# Shaping a minibinder for ribosomal protein uL18

The target is uL18, a protein of the large ribosomal subunit that associates with 5S rRNA. The site spans several strands and their neighbouring loops, flanked by arginine-rich helices.

Target sequence: MANSRELFERRRRRNRTQLRKVSSGRPRLSVHRTLKQIYVQVIDDAAGKTLASASSLEKDLRSKLKSGGNKDAAAEIGKLIAERALKAGIKEVAFDRGGYKYHGRVKALADAAREGGLSF

Starting minibinder, 69 residues long: GYSRAELERITADILELVVPYESVEEGINTFVEMFRLATGDKSEDPGAIARLRREARRYVERAFRARRQ

Predicted starting complex, target first:
Amino acid sequence: MANSRELFERRRRRNRTQLRKVSSGRPRLSVHRTLKQIYVQVIDDAAGKTLASASSLEKDLRSKLKSGGNKDAAAEIGKLIAERALKAGIKEVAFDRGGYKYHGRVKALADAAREGGLSF
Amino acid sequence: GYSRAELERITADILELVVPYESVEEGINTFVEMFRLATGDKSEDPGAIARLRREARRYVERAFRARRQ
Repeated sequence: MANSRELFERRRRRNRTQLRKVSSGRPRLSVHRTLKQIYVQVIDDAAGKTLASASSLEKDLRSKLKSGGNKDAAAEIGKLIAERALKAGIKEVAFDRGGYKYHGRVKALADAAREGGLSF
Repeated sequence: GYSRAELERITADILELVVPYESVEEGINTFVEMFRLATGDKSEDPGAIARLRREARRYVERAFRARRQ
């Protein structure tokens, strides 16, 4: 029987495989989270480079956020990654929720990123 | 700018974000990016980046071994 880590990794692989089929060369908006923190990247997989990133670990955000692990933090990070990606000339991304389900903090991040101007 | 204790805390938070869900090589890449982002390091000195990547590999590989227990 697969444990929860193995199930998460299987979901992530399936989602990334499907994402590659439909991404059409767009950079990937990748999400990582724990109970305490959130981190996102916009990745150019062909170049192997991160084009933009944002995290609740950033010093300025740690002073603003009461917690890095709630929906409000997720929305702030979503808005911030949208701003940074747009400044880097990136408007269209493929959203990679990894092994996470699309709800809660992940959804809040995605909604805020769309409101901030990212298309996916 | 950061004390040793602050750097250790940032490292632990990053490993918690990376290790359960990344391959070793993805983990090293992500660790380097997260650490630079968390500390505000914008240096493009290849030597400094290579040193950080070497340290990141140490931490990430050790943490990946520990998660298999």

All structures here are computed, and every change in binding reflects how a model rates the predicted interface, with nothing measured. Each round modifies the running best, which is replaced only when a variant scores above it. Substitutions always refer to the binder.

## Helix 1 beside the target's T34 loop

What happens with E16->N and L17->D together? Binder E16 rests against target T34, while L17 nestles among target H32, R33, T34 and Q37. Computed binding is about the same, so the start stays. The binder shifts, with N16 making a backbone hydrogen bond to target R5 and D17 a salt bridge to it. This new arrangement may offset the loss of the leucine's packing.

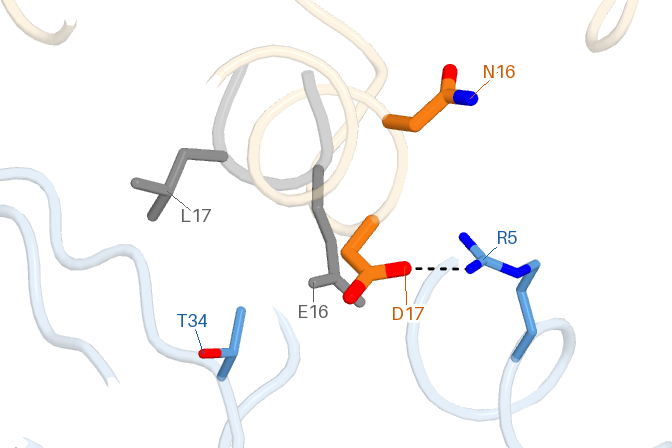
E16->N and L17->D near target R5 and T34, with the old binder laid onto the new pose, old side chains gray, new ones orange and target residues blue. These views use one predicted model apiece and draw its polar contacts as dashes; some don't hold up in repeat predictions, and the text doesn't count them.

How does E16->L fare, replacing the glutamate that lies against target T34? It scores about level with the start and is set aside. Leucine only grazes T34, which suggests there is little hydrophobic surface to bury here.

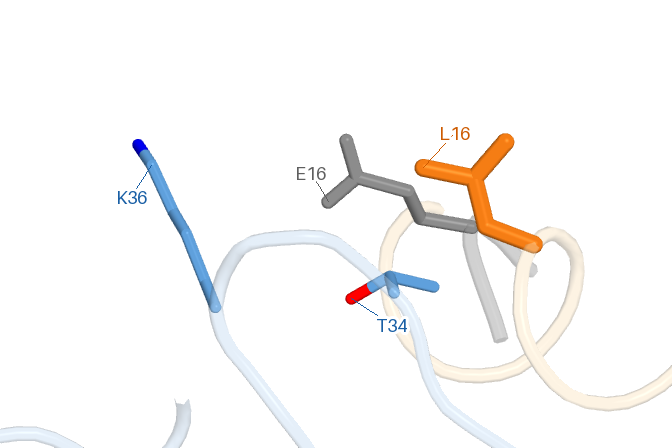
E16->L beside target T34 and K36.

## Helix 2 across the strands

What do M34->I and R68->D do? Binder M34 touches target Y39, while R68, on helix 3, has no consistent partner. The pair is expected to enhance affinity and enters the running best. I34 reaches target L57 as well as Y39, and binder A38 gains a backbone hydrogen bond to target R62. D68 has no lasting contact either. Isoleucine may fit more snugly, or aspartate may suit the basic target, but their effects cannot be separated.

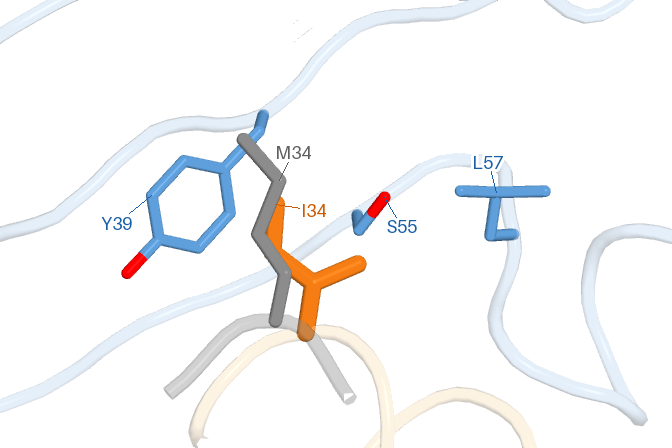
M34->I with target Y39, S55 and L57.

What if L37->E puts a charge where leucine meets target S53, A54 and E58? Computed binding goes down sharply, and the binder can no longer be placed reliably. Glutamate is probably costly to bury, especially beside the target's acidic E58.

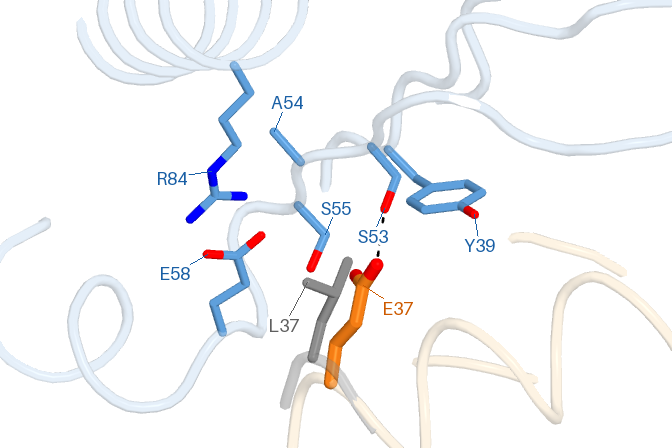
L37->E with target residues including S53, A54 and E58.

And L37->H, at the leucine covering that same patch? This variant scores far below the running best, again without a dependable placement. Histidine is usually neutral, so the shared problem seems to be the loss of a well-fitted nonpolar side chain.

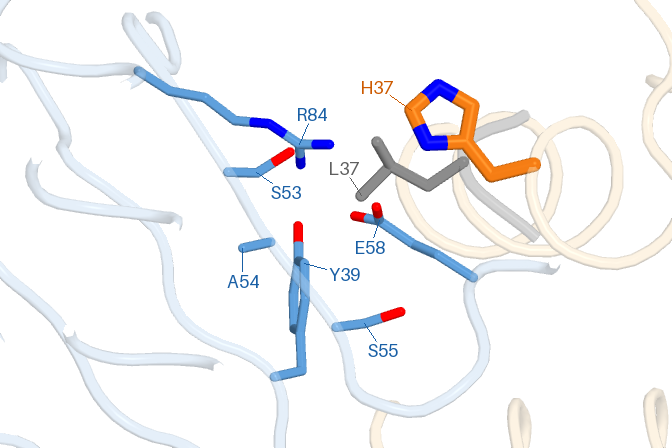
L37->H near target S53, A54 and E58.

## Helix 1 between target H32 and L57

How does the site respond to L17->F? Binder L17 now contacts target H32, R33, T34, Q37, I38 and Y39. The modelled interaction gets weaker. Phenylalanine touches the same residues, but binder I34 loses target L57, so the larger ring may nudge nearby packing out of place.

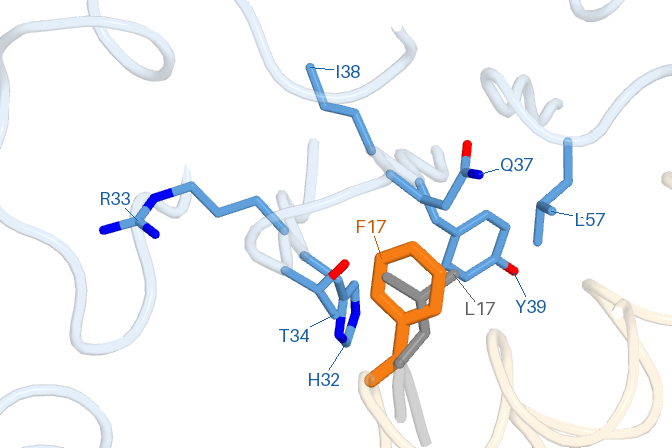
L17->F among target H32, R33, T34, Q37, I38, Y39 and L57.

What about I14->K with E16->D? Binder I14 brushes target L57, and in the running best E16 forms a salt bridge with target K36. The result is expected to be a much weaker binder, and its position on the target is uncertain. Lysine may be unwelcome near a basic surface, or the shorter aspartate may fail to reach K36.

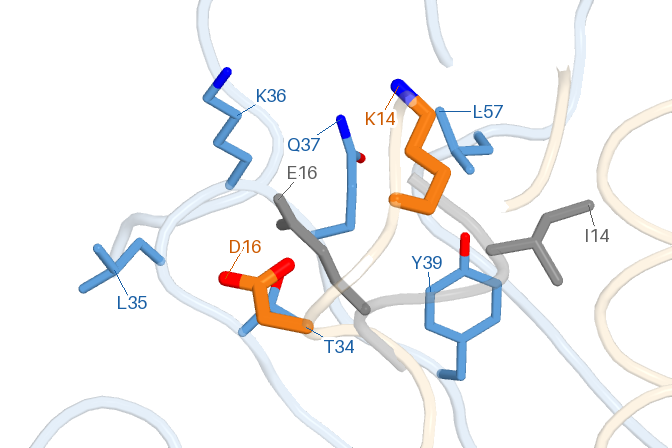
I14->K and E16->D with target residues including K36 and L57.

What does I14->T do alone, at that light contact with target L57? It scores above the running best and is carried forward. Threonine still only skims L57. Elsewhere, binder L37 picks up target Y39 and D68 forms a salt bridge with target R5, while I34 loses target L57. A smaller side chain may let the binder settle differently, though the local contact does not explain the gain.

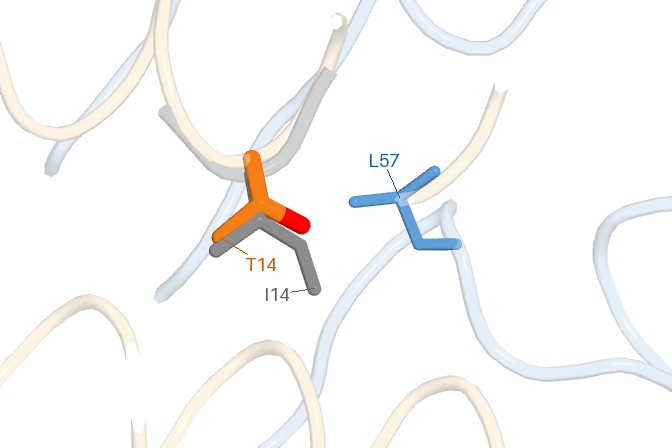
I14->T next to target L57.

## Helix 2 around target Y39

What follows from I34->M and L37->Q? Both old residues lean on target Y39, and L37 also meets target S53, A54 and E58. Computed binding falls a long way. M34 keeps its contact, while Q37 hydrogen-bonds to target S53, touches E58 and pairs its backbone with that of K59. Given the other polar replacements for L37, glutamine is the likelier cause, although this round does not isolate it.

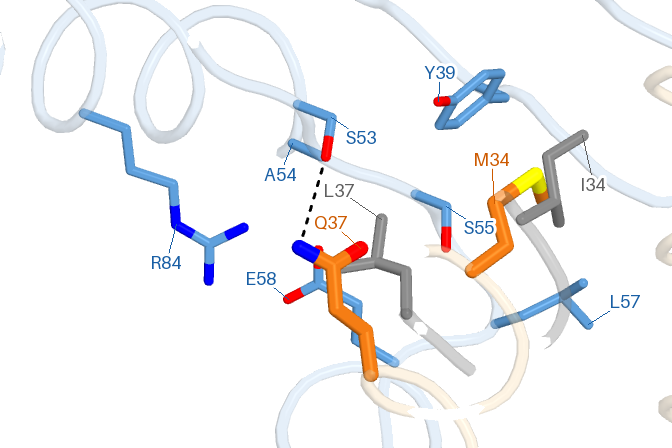
I34->M and L37->Q with target residues including Y39, S53 and E58.

How do Y2->Q and T30->Y compare with the running best? Binder Y2 lies at the fringe of target K59 and R62, and T30 sits against target Y39. Predicted affinity is essentially unchanged, and neither is kept. Q2 remains peripheral, while Y30 contacts target H32 and hydrogen-bonds to Q41. Binder Y21 loses its hydrogen bond to target H32, so gains and losses may cancel.

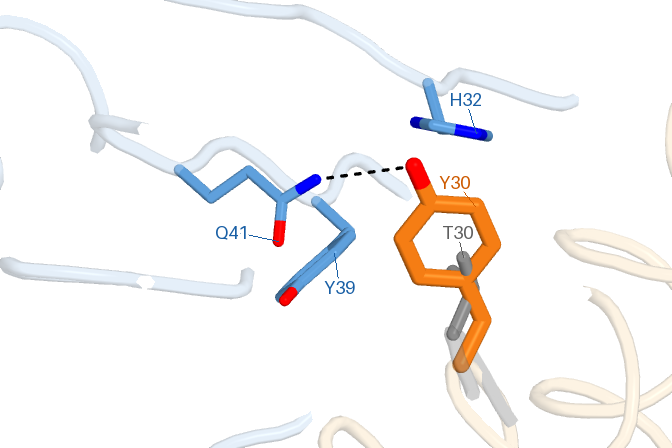
T30->Y with target H32, Y39 and Q41.

## Helix 1 from target R62 to Q37

What happens when I10->E replaces an isoleucine just within reach of target R62? The substitution is expected to reduce affinity greatly. E10 forms a salt bridge with R62, but binder D13 loses its salt bridge to target K36 and its contacts with target Q37. The new pairing may draw the helix away from more valuable partners.

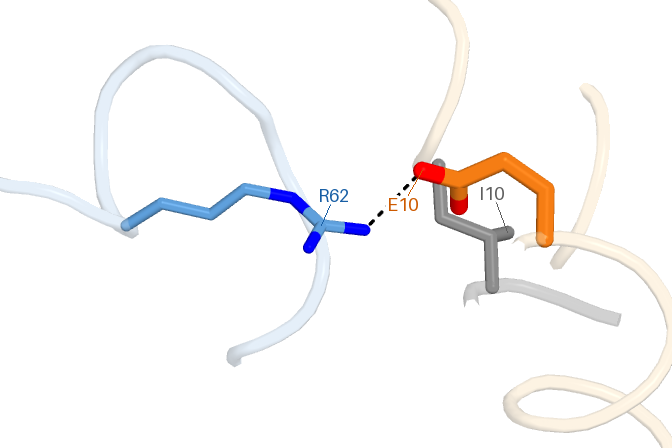
I10->E beside target R62.

What does D13->F change? Binder D13 pairs with target K36, hydrogen-bonds to Q37, and lies against Q37 and L57. The modelled interaction gets much weaker, with no trustworthy binding geometry. Phenylalanine offers neither the charge nor the hydrogen bonding, which probably anchor this part of the helix.

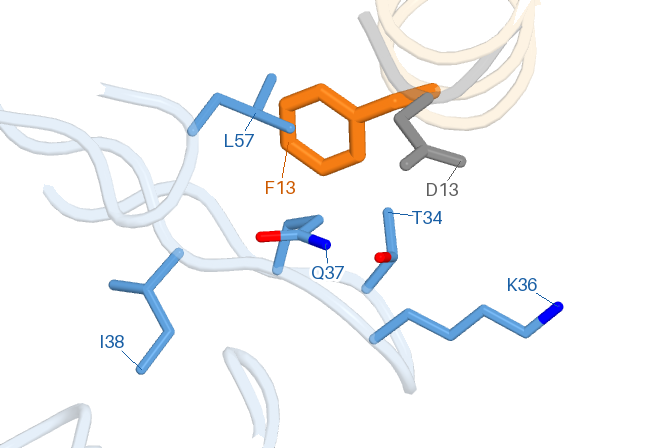
D13->F with target residues including K36, Q37 and L57.

How does L17->S fare where leucine is surrounded by target H32, R33, T34, Q37 and Y39? It scores far below the running best, and the model cannot settle on a placement. Serine is probably too small and polar to fill the space. Aspartate is tolerated in the first round, but alongside E16->N and with a shifted pose and a salt bridge that serine cannot make.

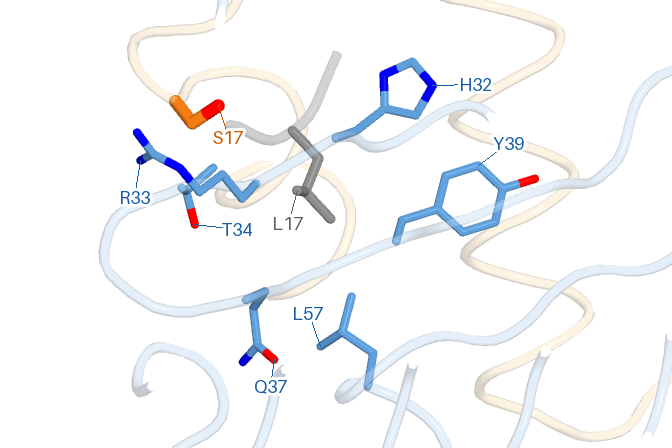
L17->S laid onto the earlier design's pose, with target residues including H32, T34, Q37 and Y39.

## The binder loop near target F8, R12 and H32

What is the effect of P20->Y? Binder P20 rests on target F8, and its backbone hydrogen-bonds to target R12. Computed binding goes down steeply. Tyrosine keeps the F8 contact but lacks the hydrogen bond. Proline restricts the backbone, so it may be holding this loop in a useful shape.

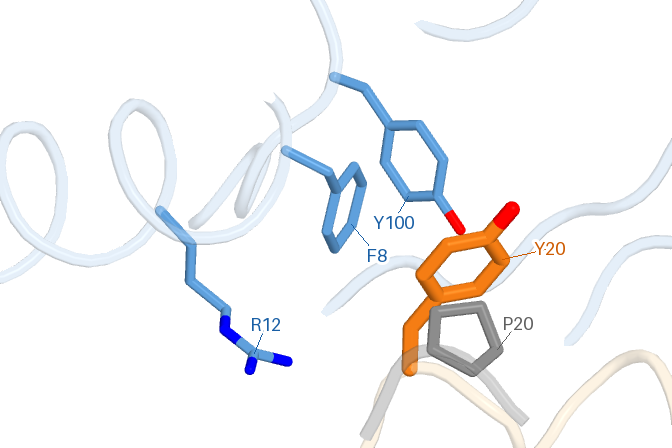
P20->Y with target F8, R12 and Y100.

What about P20->W, at the same proline beside target F8 and R12? This too is expected to be a far weaker binder. Tryptophan preserves both contacts and reaches target R5, which loses its salt bridge with binder D68. Since the hydrogen bond survives, added bulk or lost rigidity better explains both aromatic variants.

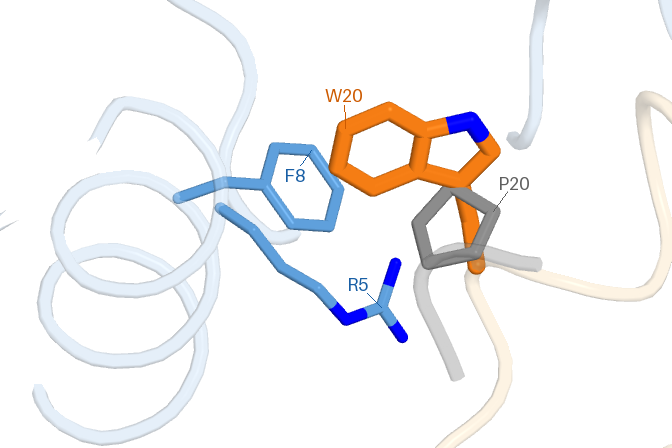
P20->W with target R5 and F8.

What comes of Y21->M, where tyrosine both touches and hydrogen-bonds to target H32? The modelled interaction gets much stronger, and this becomes the running best. Methionine stays against H32 without the hydrogen bond. Binder E22 gains a salt bridge with target R16, while L37 loses target Y39. A slimmer, flexible side chain may let the loop sit better against the target's basic helix.

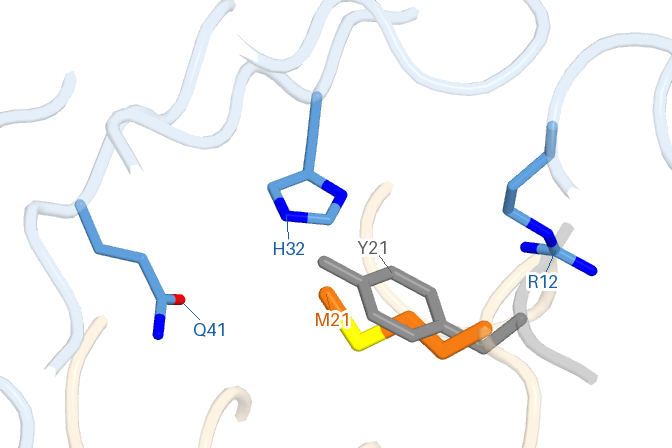
Y21->M with target R12, H32 and Q41.

## The whole interface

The overall best design carries I14->T, Y21->M, M34->I and R68->D. It scores far above the start, and its interface is predicted with confidence.

Final sequence: GYSRAELERITADTLELVVPMESVEEGINTFVEIFRLATGDKSEDPGAIARLRREARRYVERAFRARDQ

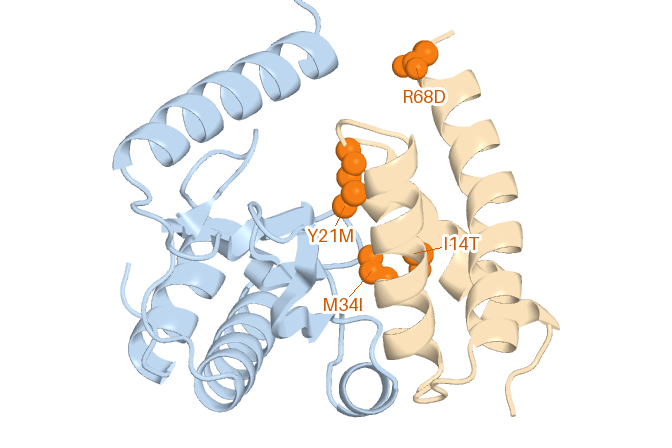
The final complex, with the target pale blue, the binder pale orange and side chains that differ from the start as orange spheres.

The predictions favor a binder built around two leucines, L17 beside target H32 through Y39 and L37 against target A54 and E58. They also favor aspartate at 13, facing target K36 and Q37, and a loop with proline at 20 and methionine at 21. Isoleucine is preferred to glutamate at 10, and a small threonine suits 14. Isoleucine at 34 and aspartate at 68 are supported as a pair. In the final model, acidic E22 and D68 meet the target's arginines, while position 16 appears less demanding, since it accepts leucine.

The models disfavor polar residues at 37, phenylalanine or serine at 17, large aromatics at 13 or 20, and lysine at 14 combined with aspartate at 16. An added salt bridge or hydrogen bond does not guarantee better predicted binding, particularly when it comes at the expense of these anchors.